Side-chain swaps in a minibinder against a bacterial BFN domain-containing protein

Target sequence: MKNLIEVAVDSIRIHMPTAQHLVILKEKEADRYLPIWIGSFEAQAIATKISGNPLGRPLTHDLMATAFGDLGVSVKRIVVTRLADQVFYARLYVKQNGRDLDFDARPSDAIALAVRMECPIFVATEVMDAAGIIPEADESTDDKDKTESPIDDERLAVFRDFVNSLDLPELPDEPKAKDEPGGRPGRG

Starting binder sequence: MTPEERARHYRAGFDLYREALEALGSEQFQPVAGGGSPAEDRRLNRLLAENFLARLERAVAEALRRQ

Here is the predicted structure of the unmutated complex.
């Protein structure tokens, strides 16, 4: 397609300092990657599907796929269409009863559905050019003398608190329990 | 907090986080599913770490500009 680049899911990763998840998309015809920060539930949905390790009960995206199939909705493709203010946008393209429909969707949900439907995933060229990463640009930074000290959970917790004090629009909000205010006692 | 105190707070926090990210090295972005060879994963992990640090830099700069 003229303005689109076909990609595949390379991996789901957890960022240890923030405990946040990413989906890594890899361009099929080049060594270029697109990282997208996603919520933990959507990360699980993608991870269990690509690993083939079902959790016994259908997840939300499993139910969605079943419902689309039972309602005669064929998912043709998903497209990560836009990056605006550091937020990625996607569209889901479907066909129902010969009619073409498209929906706005979070990239995480669109990707979770795409891996279930086994439909193509595309990224707009402008999005990949703006946010894609190319490994050859960083080949001189690897060294064997990096300082590897274990990072314990307390130091990671301090760093998570700092990052949470920033307003990073790409990072998903942390889920909170119904009965808890969601903050640490000493948040300031 | 004065604007100067706020600026020092964010800069100190960013520097501490940058130092911790560099100490984690190739283990900052652990695969939960998928991925390539160990060498490919280490290479990608470093690229992701640099990308995240750049994002933090922009966020801190934007936070300081709001004053």

The structures and the changes in binding described here all come from computer prediction, not from laboratory measurement.

1. Binder F29, on the strand, rests against target H15, L22 and W37, and its backbone hydrogen-bonds to target R13. What does F29Q do? Prediction: Predicted affinity is far lower, and the starting design is kept. The model finds no reliable placement for this binder, so new contacts cannot be described. A polar glutamine is probably a poor substitute for a ring in this largely hydrophobic patch.

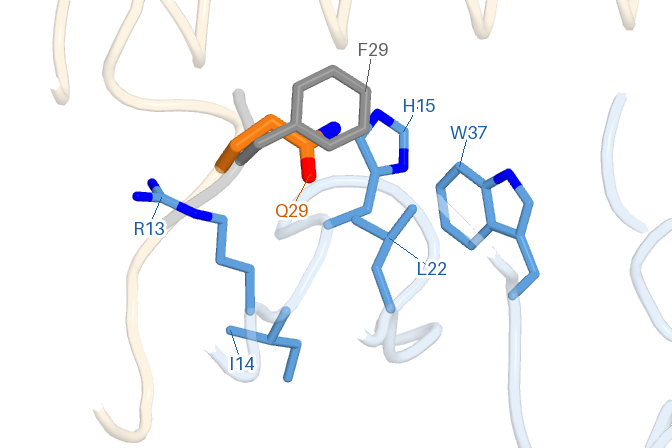
F29Q, with the old side chain in gray, the new one in orange, and target R13, I14, H15, L22 and W37 in blue. Here and below, any dashes link polar atoms that lie close in one sampled model; the discussion ignores those that don't recur across predictions.

2. Binder S26 lies in a loop and has no lasting contact with the target. How does S26N compare? Prediction: The two are about level in silico, so serine stays. Asparagine also finds no steady partner, which may be why one small polar residue serves as well as the other.

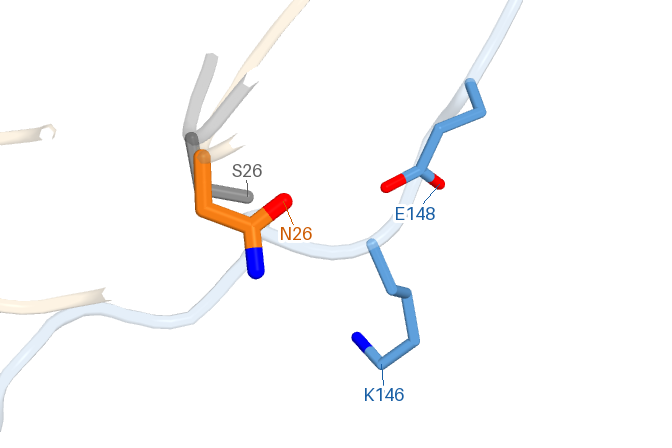
S26N shown with target K146 and E148.

3. On the binder strand, V32 pairs its backbone with target I12 and touches target I12, R13 and I14. Does the extra carbon of V32I matter? Prediction: The calculation has no real preference, and valine remains. Isoleucine keeps the backbone bond and touches target I12, I14 and A47. Both residues are beta-branched and suit a strand, so they likely do the same job.

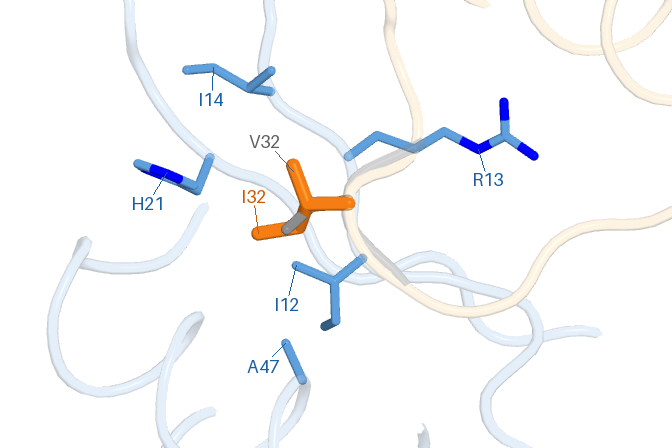
V32I among target I12, R13, I14, H21 and A47.

4. In the binder's second helix, R43 forms a salt bridge with target D31 and leans on target P135. What follows from R43I? Prediction: The variant underperforms in silico and is dropped. Isoleucine meets target Y33, I133 and P135, but the salt bridge is gone and the binder shifts, bringing its E40 near the like charge of target D10. The added hydrophobic contact apparently fails to offset the poorer electrostatics.

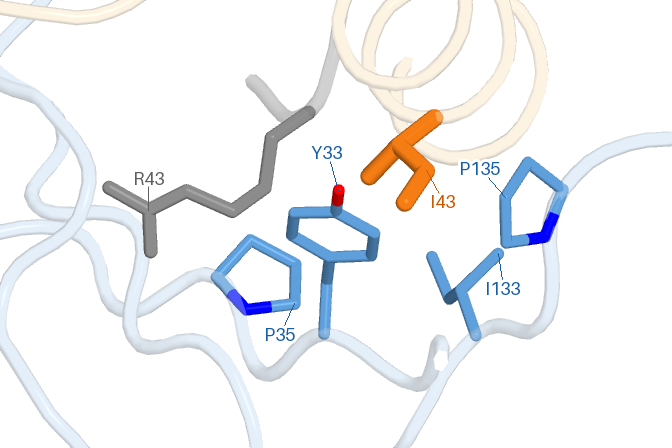
R43I with target Y33, P35, I133 and P135, the old binder laid onto the new pose.

5. Binder L24, in the first helix, touches target P17 and I151. What happens when L24E puts a charge there? Prediction: Predicted affinity is essentially unchanged, and leucine is retained. Glutamate makes no persistent contact with the target, which suggests that the leucine's packing contributes little in this design.

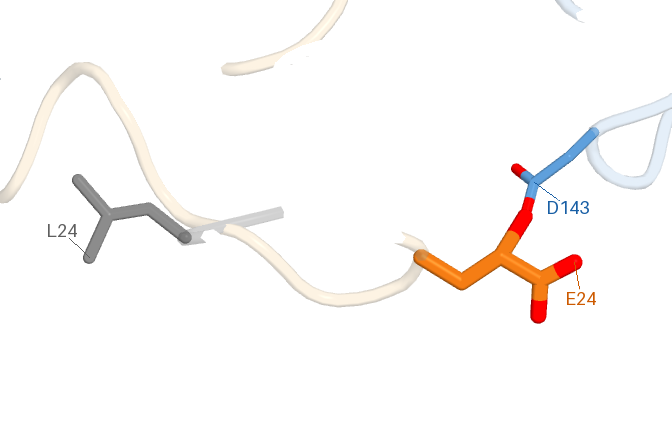
L24E with target D143, the old binder superimposed on the new pose.

6. The ring of binder F52, in the second helix, lies against target H15 and W37. How does F52D fare? Prediction: It performs about the same in silico and is not adopted. Aspartate only grazes target W37, and the binder settles into a different position. The contacts do not explain why losing the ring costs so little.

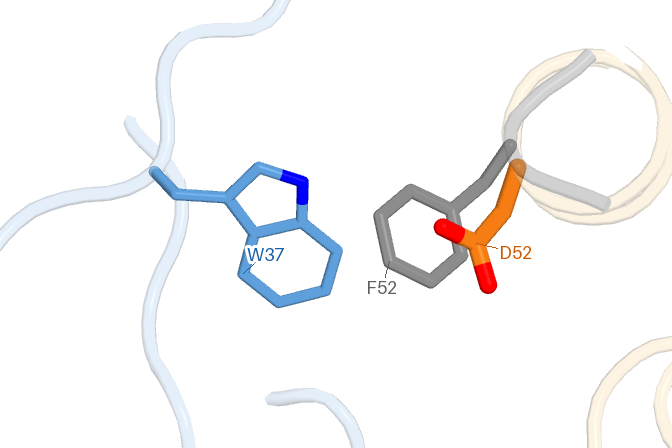
F52D beside target W37, with the old binder overlaid on the new pose.

7. Binder P31 sits in the strand and touches target R13. What is the effect of P31V? Prediction: The swap is favored by the calculation and joins the best design so far. Valine still touches target R13. Elsewhere, the backbone of binder D41 gains a hydrogen bond to that arginine, while binder L44 and L48 reach target I133 and L22, respectively. Proline lacks a backbone NH and fits strands poorly, so valine may let this segment seat better.

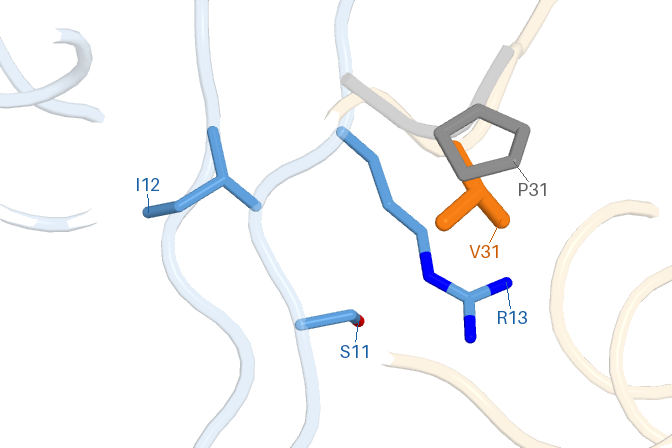
P31V alongside target S11, I12 and R13.

8. Binder R42, in the second helix, makes a salt bridge with target D143. Where does R42I rank? Prediction: It is roughly even in silico with the best design so far, which keeps its arginine. Isoleucine has no stable target partner, and binder Y17 loses its contact with target P17. The salt bridge, made to a target loop, seems to be worth little.

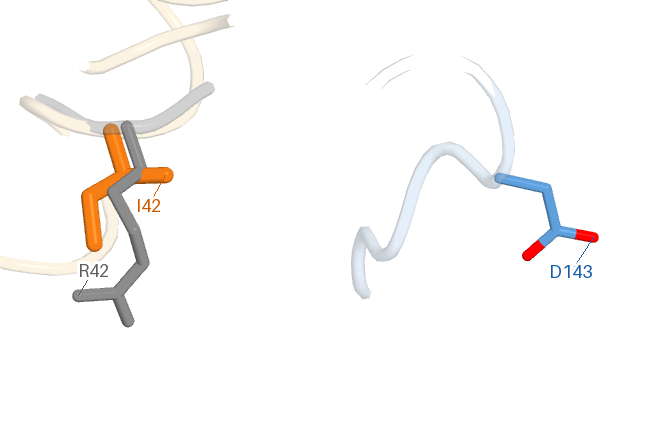
R42I shown with target D143.

9. In the first helix, binder A20 only brushes target I151. What comes of the much bulkier A20W? Prediction: Predicted affinity is higher, and W20 is carried forward with V31. Tryptophan lies against target P17, I151, R155, L156 and F159. Binder Y17 also gains a hydrogen bond to target H15, and binder E19 a salt bridge with target R155. The large ring probably fills a mostly hydrophobic hollow that alanine leaves empty.

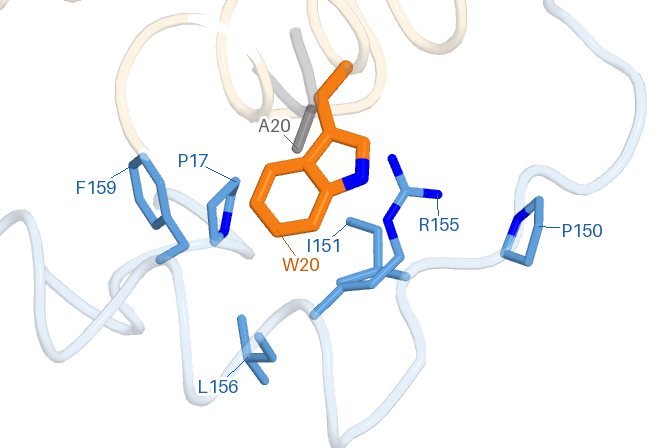
A20W with target P17, P150, I151, R155, L156 and F159.

10. Binder L24 now touches target I151 alone. How does the design respond to L24Q? Prediction: The calculation disfavors the swap, so it is set aside. Glutamine hydrogen-bonds to the backbone of target S149, but along the same helix binder H9 and L16 lose contact with target F162 and F159, and binder Y17 loses its bond to target H15. Since glutamate is tolerated here in step 5, this disturbance is a likelier cause than polarity itself.

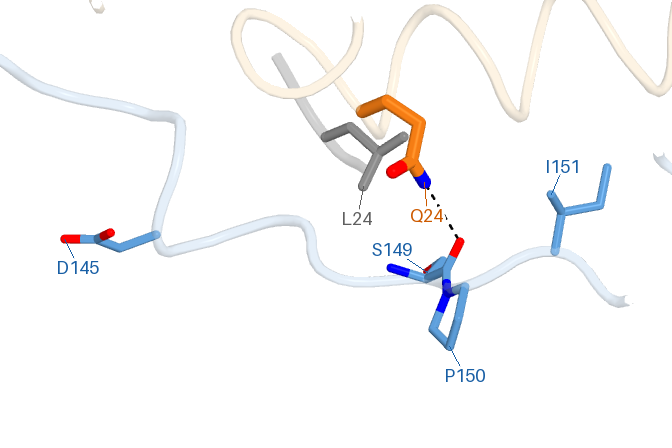
L24Q near target D145, S149, P150 and I151.

11. Binder L47, in the second helix, rests on target I133 and P135. Does moving the side chain's branch point with L47I make a difference? Prediction: Hardly any appears in silico, and leucine stays. Isoleucine touches the same target residues, so this spot seems to accept either hydrophobic shape.

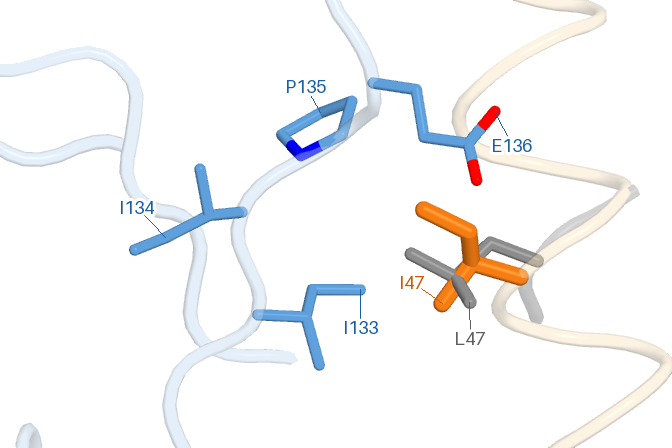
L47I beside target I133, I134, P135 and E136.

12. In the best design so far, binder F52 contacts target H15, T18 and W37. What does F52L bring? Prediction: Predicted affinity is lower, and phenylalanine is kept. Leucine only skims target H15 and L171, while binder Y17 loses its hold on target H15 and binder W20 its contact with target R155. Those neighboring losses may be the cost. Removing the ring cannot be the whole explanation, because F52D is neutral in the starting design.

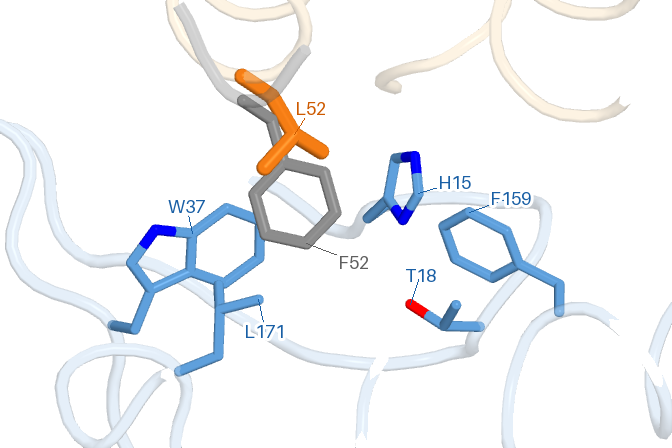
F52L with target H15, T18, W37, F159 and L171.

13. Binder F29 still sits against target H15, L22 and W37. What if F29A trims it to a methyl group? Prediction: This variant underperforms by a wide margin in silico and is discarded. Alanine makes only glancing contact with target I14, H15 and M16. With glutamine also strongly disfavored, the likely requirement is a large hydrophobic side chain that reaches target L22 and W37.

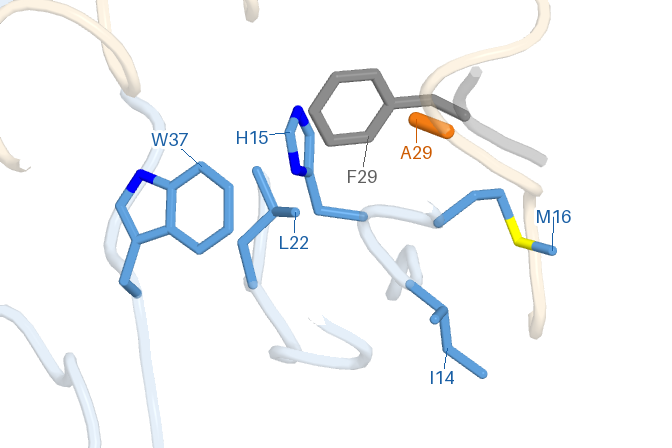
F29A among target I14, H15, M16, L22 and W37.

14. From the second helix, binder L48 nestles among target L22, I24, P35 and I133. How does L48Y compare? Prediction: Tyrosine is disfavored by the calculation, so leucine remains. The new ring touches target R13, L22, I24 and I133 but not P35, and the binder's first helix trades some contacts for others, losing the bond from its Y17 to target H15. A longer side chain with a polar tip may fit this hydrophobic site less well.

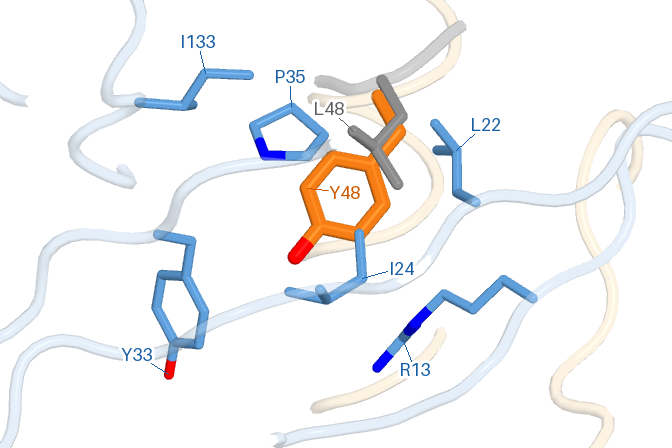
L48Y with target R13, L22, I24, Y33, P35 and I133.

15. Binder L24 continues to lean on target I151. What results from the small, polar swap L24S? Prediction: Predicted affinity holds about steady, and the swap is not taken up. Serine has only a faint contact with target D145, which gains a salt bridge from binder R46. As in step 5, the leucine's own packing appears dispensable.

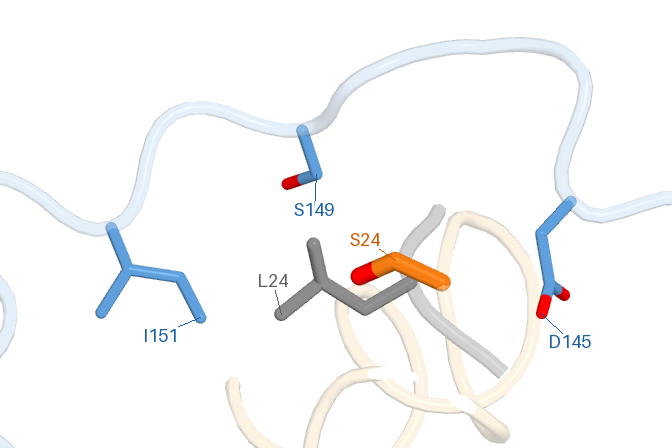
L24S near target D145, S149 and I151.

16. Binder V32 retains its backbone bond to target I12 and its contacts with target I12, R13 and I14. How does V32I fare now that the binder carries V31 and W20? Prediction: The calculation rates it about equal, leaving valine in place. Isoleucine keeps the backbone bond and touches target I12 and I14, while some first-helix contacts rearrange. The preserved strand pairing probably matters more than the extra carbon.

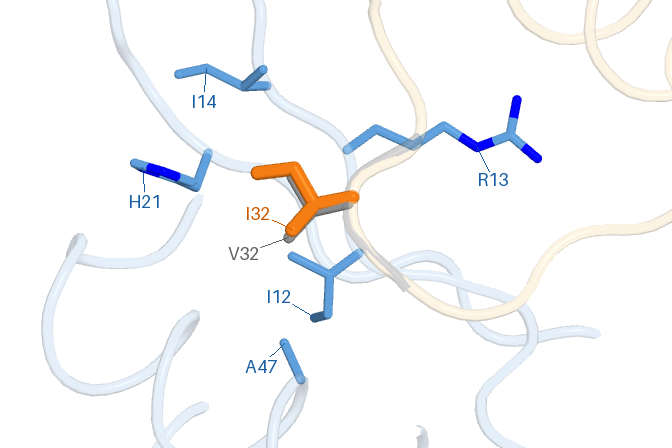
V32I shown with target I12, R13, I14, H21 and A47.

17. Binder Q28, in the loop before the strand, hydrogen-bonds to target H15, pairs its backbone with target M16 and touches target P17. What does Q28L do? Prediction: It outperforms the best design so far in silico and is carried forward. Leucine keeps the backbone bond and the contact with target P17 but gives up the bond to target H15. A nonpolar side chain may suit the proline ring better, though no new contact accounts for the gain.

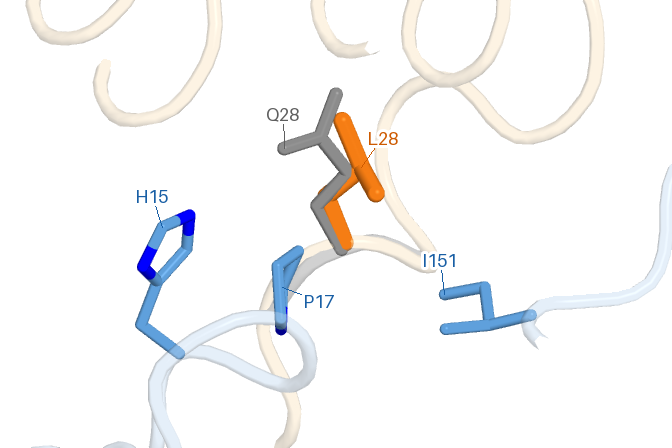
Q28L beside target H15, P17 and I151.

18. In the second helix, binder D41 holds target R13 through both a salt bridge and a backbone hydrogen bond. What happens when D41N removes the charge? Prediction: Little changes in predicted affinity, and aspartate stays. Asparagine keeps the backbone bond and makes a side-chain hydrogen bond to target R13, which plausibly stands in for the salt bridge.

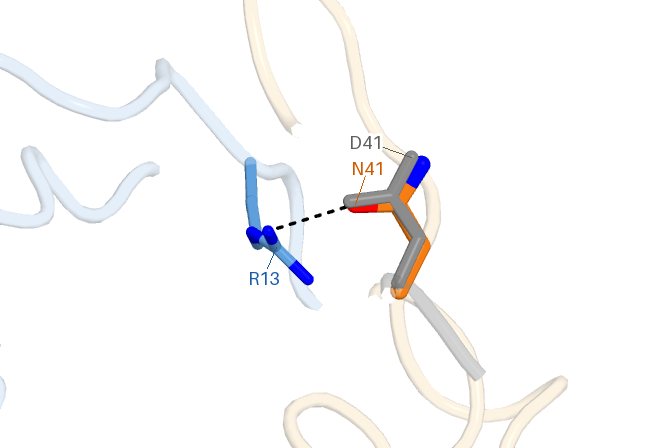
D41N shown with target R13.

The best design overall combines A20W, Q28L and P31V. It far outperforms the start in silico, and its interface is modelled with confidence.

Final binder sequence: MTPEERARHYRAGFDLYREWLEALGSELFQVVAGGGSPAEDRRLNRLLAENFLARLERAVAEALRRQ

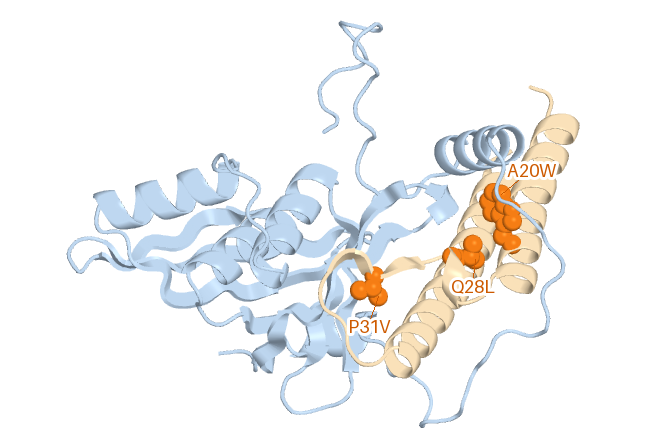
The whole final complex, with the target in pale blue, the binder in pale orange, and side chains that differ from the start as orange spheres.

The predictions favor a binder whose strand and flanking loops pair backbone to backbone with target D10, I12, I14 and M16, supported by hydrophobic side chains from both helices. Along that stretch of the binder, they favor leucine over glutamine at 28, phenylalanine at 29, valine over proline at 31, and either valine or isoleucine at 32. In the helices, they favor tryptophan at binder position 20, facing target P17, I151, L156 and F159, and leucine at 48, facing target L22, I24 and P35. Binder positions 26, 41, 42 and 47 tolerate the swaps tried.

The calculation argues most strongly against replacing binder F29 with a small or polar residue. Also best avoided in the binder are tyrosine at 48, isoleucine in place of R43 and, in a design carrying W20 and V31, leucine at 52 or glutamine at 24, although other swaps at those two positions leave predicted affinity about the same.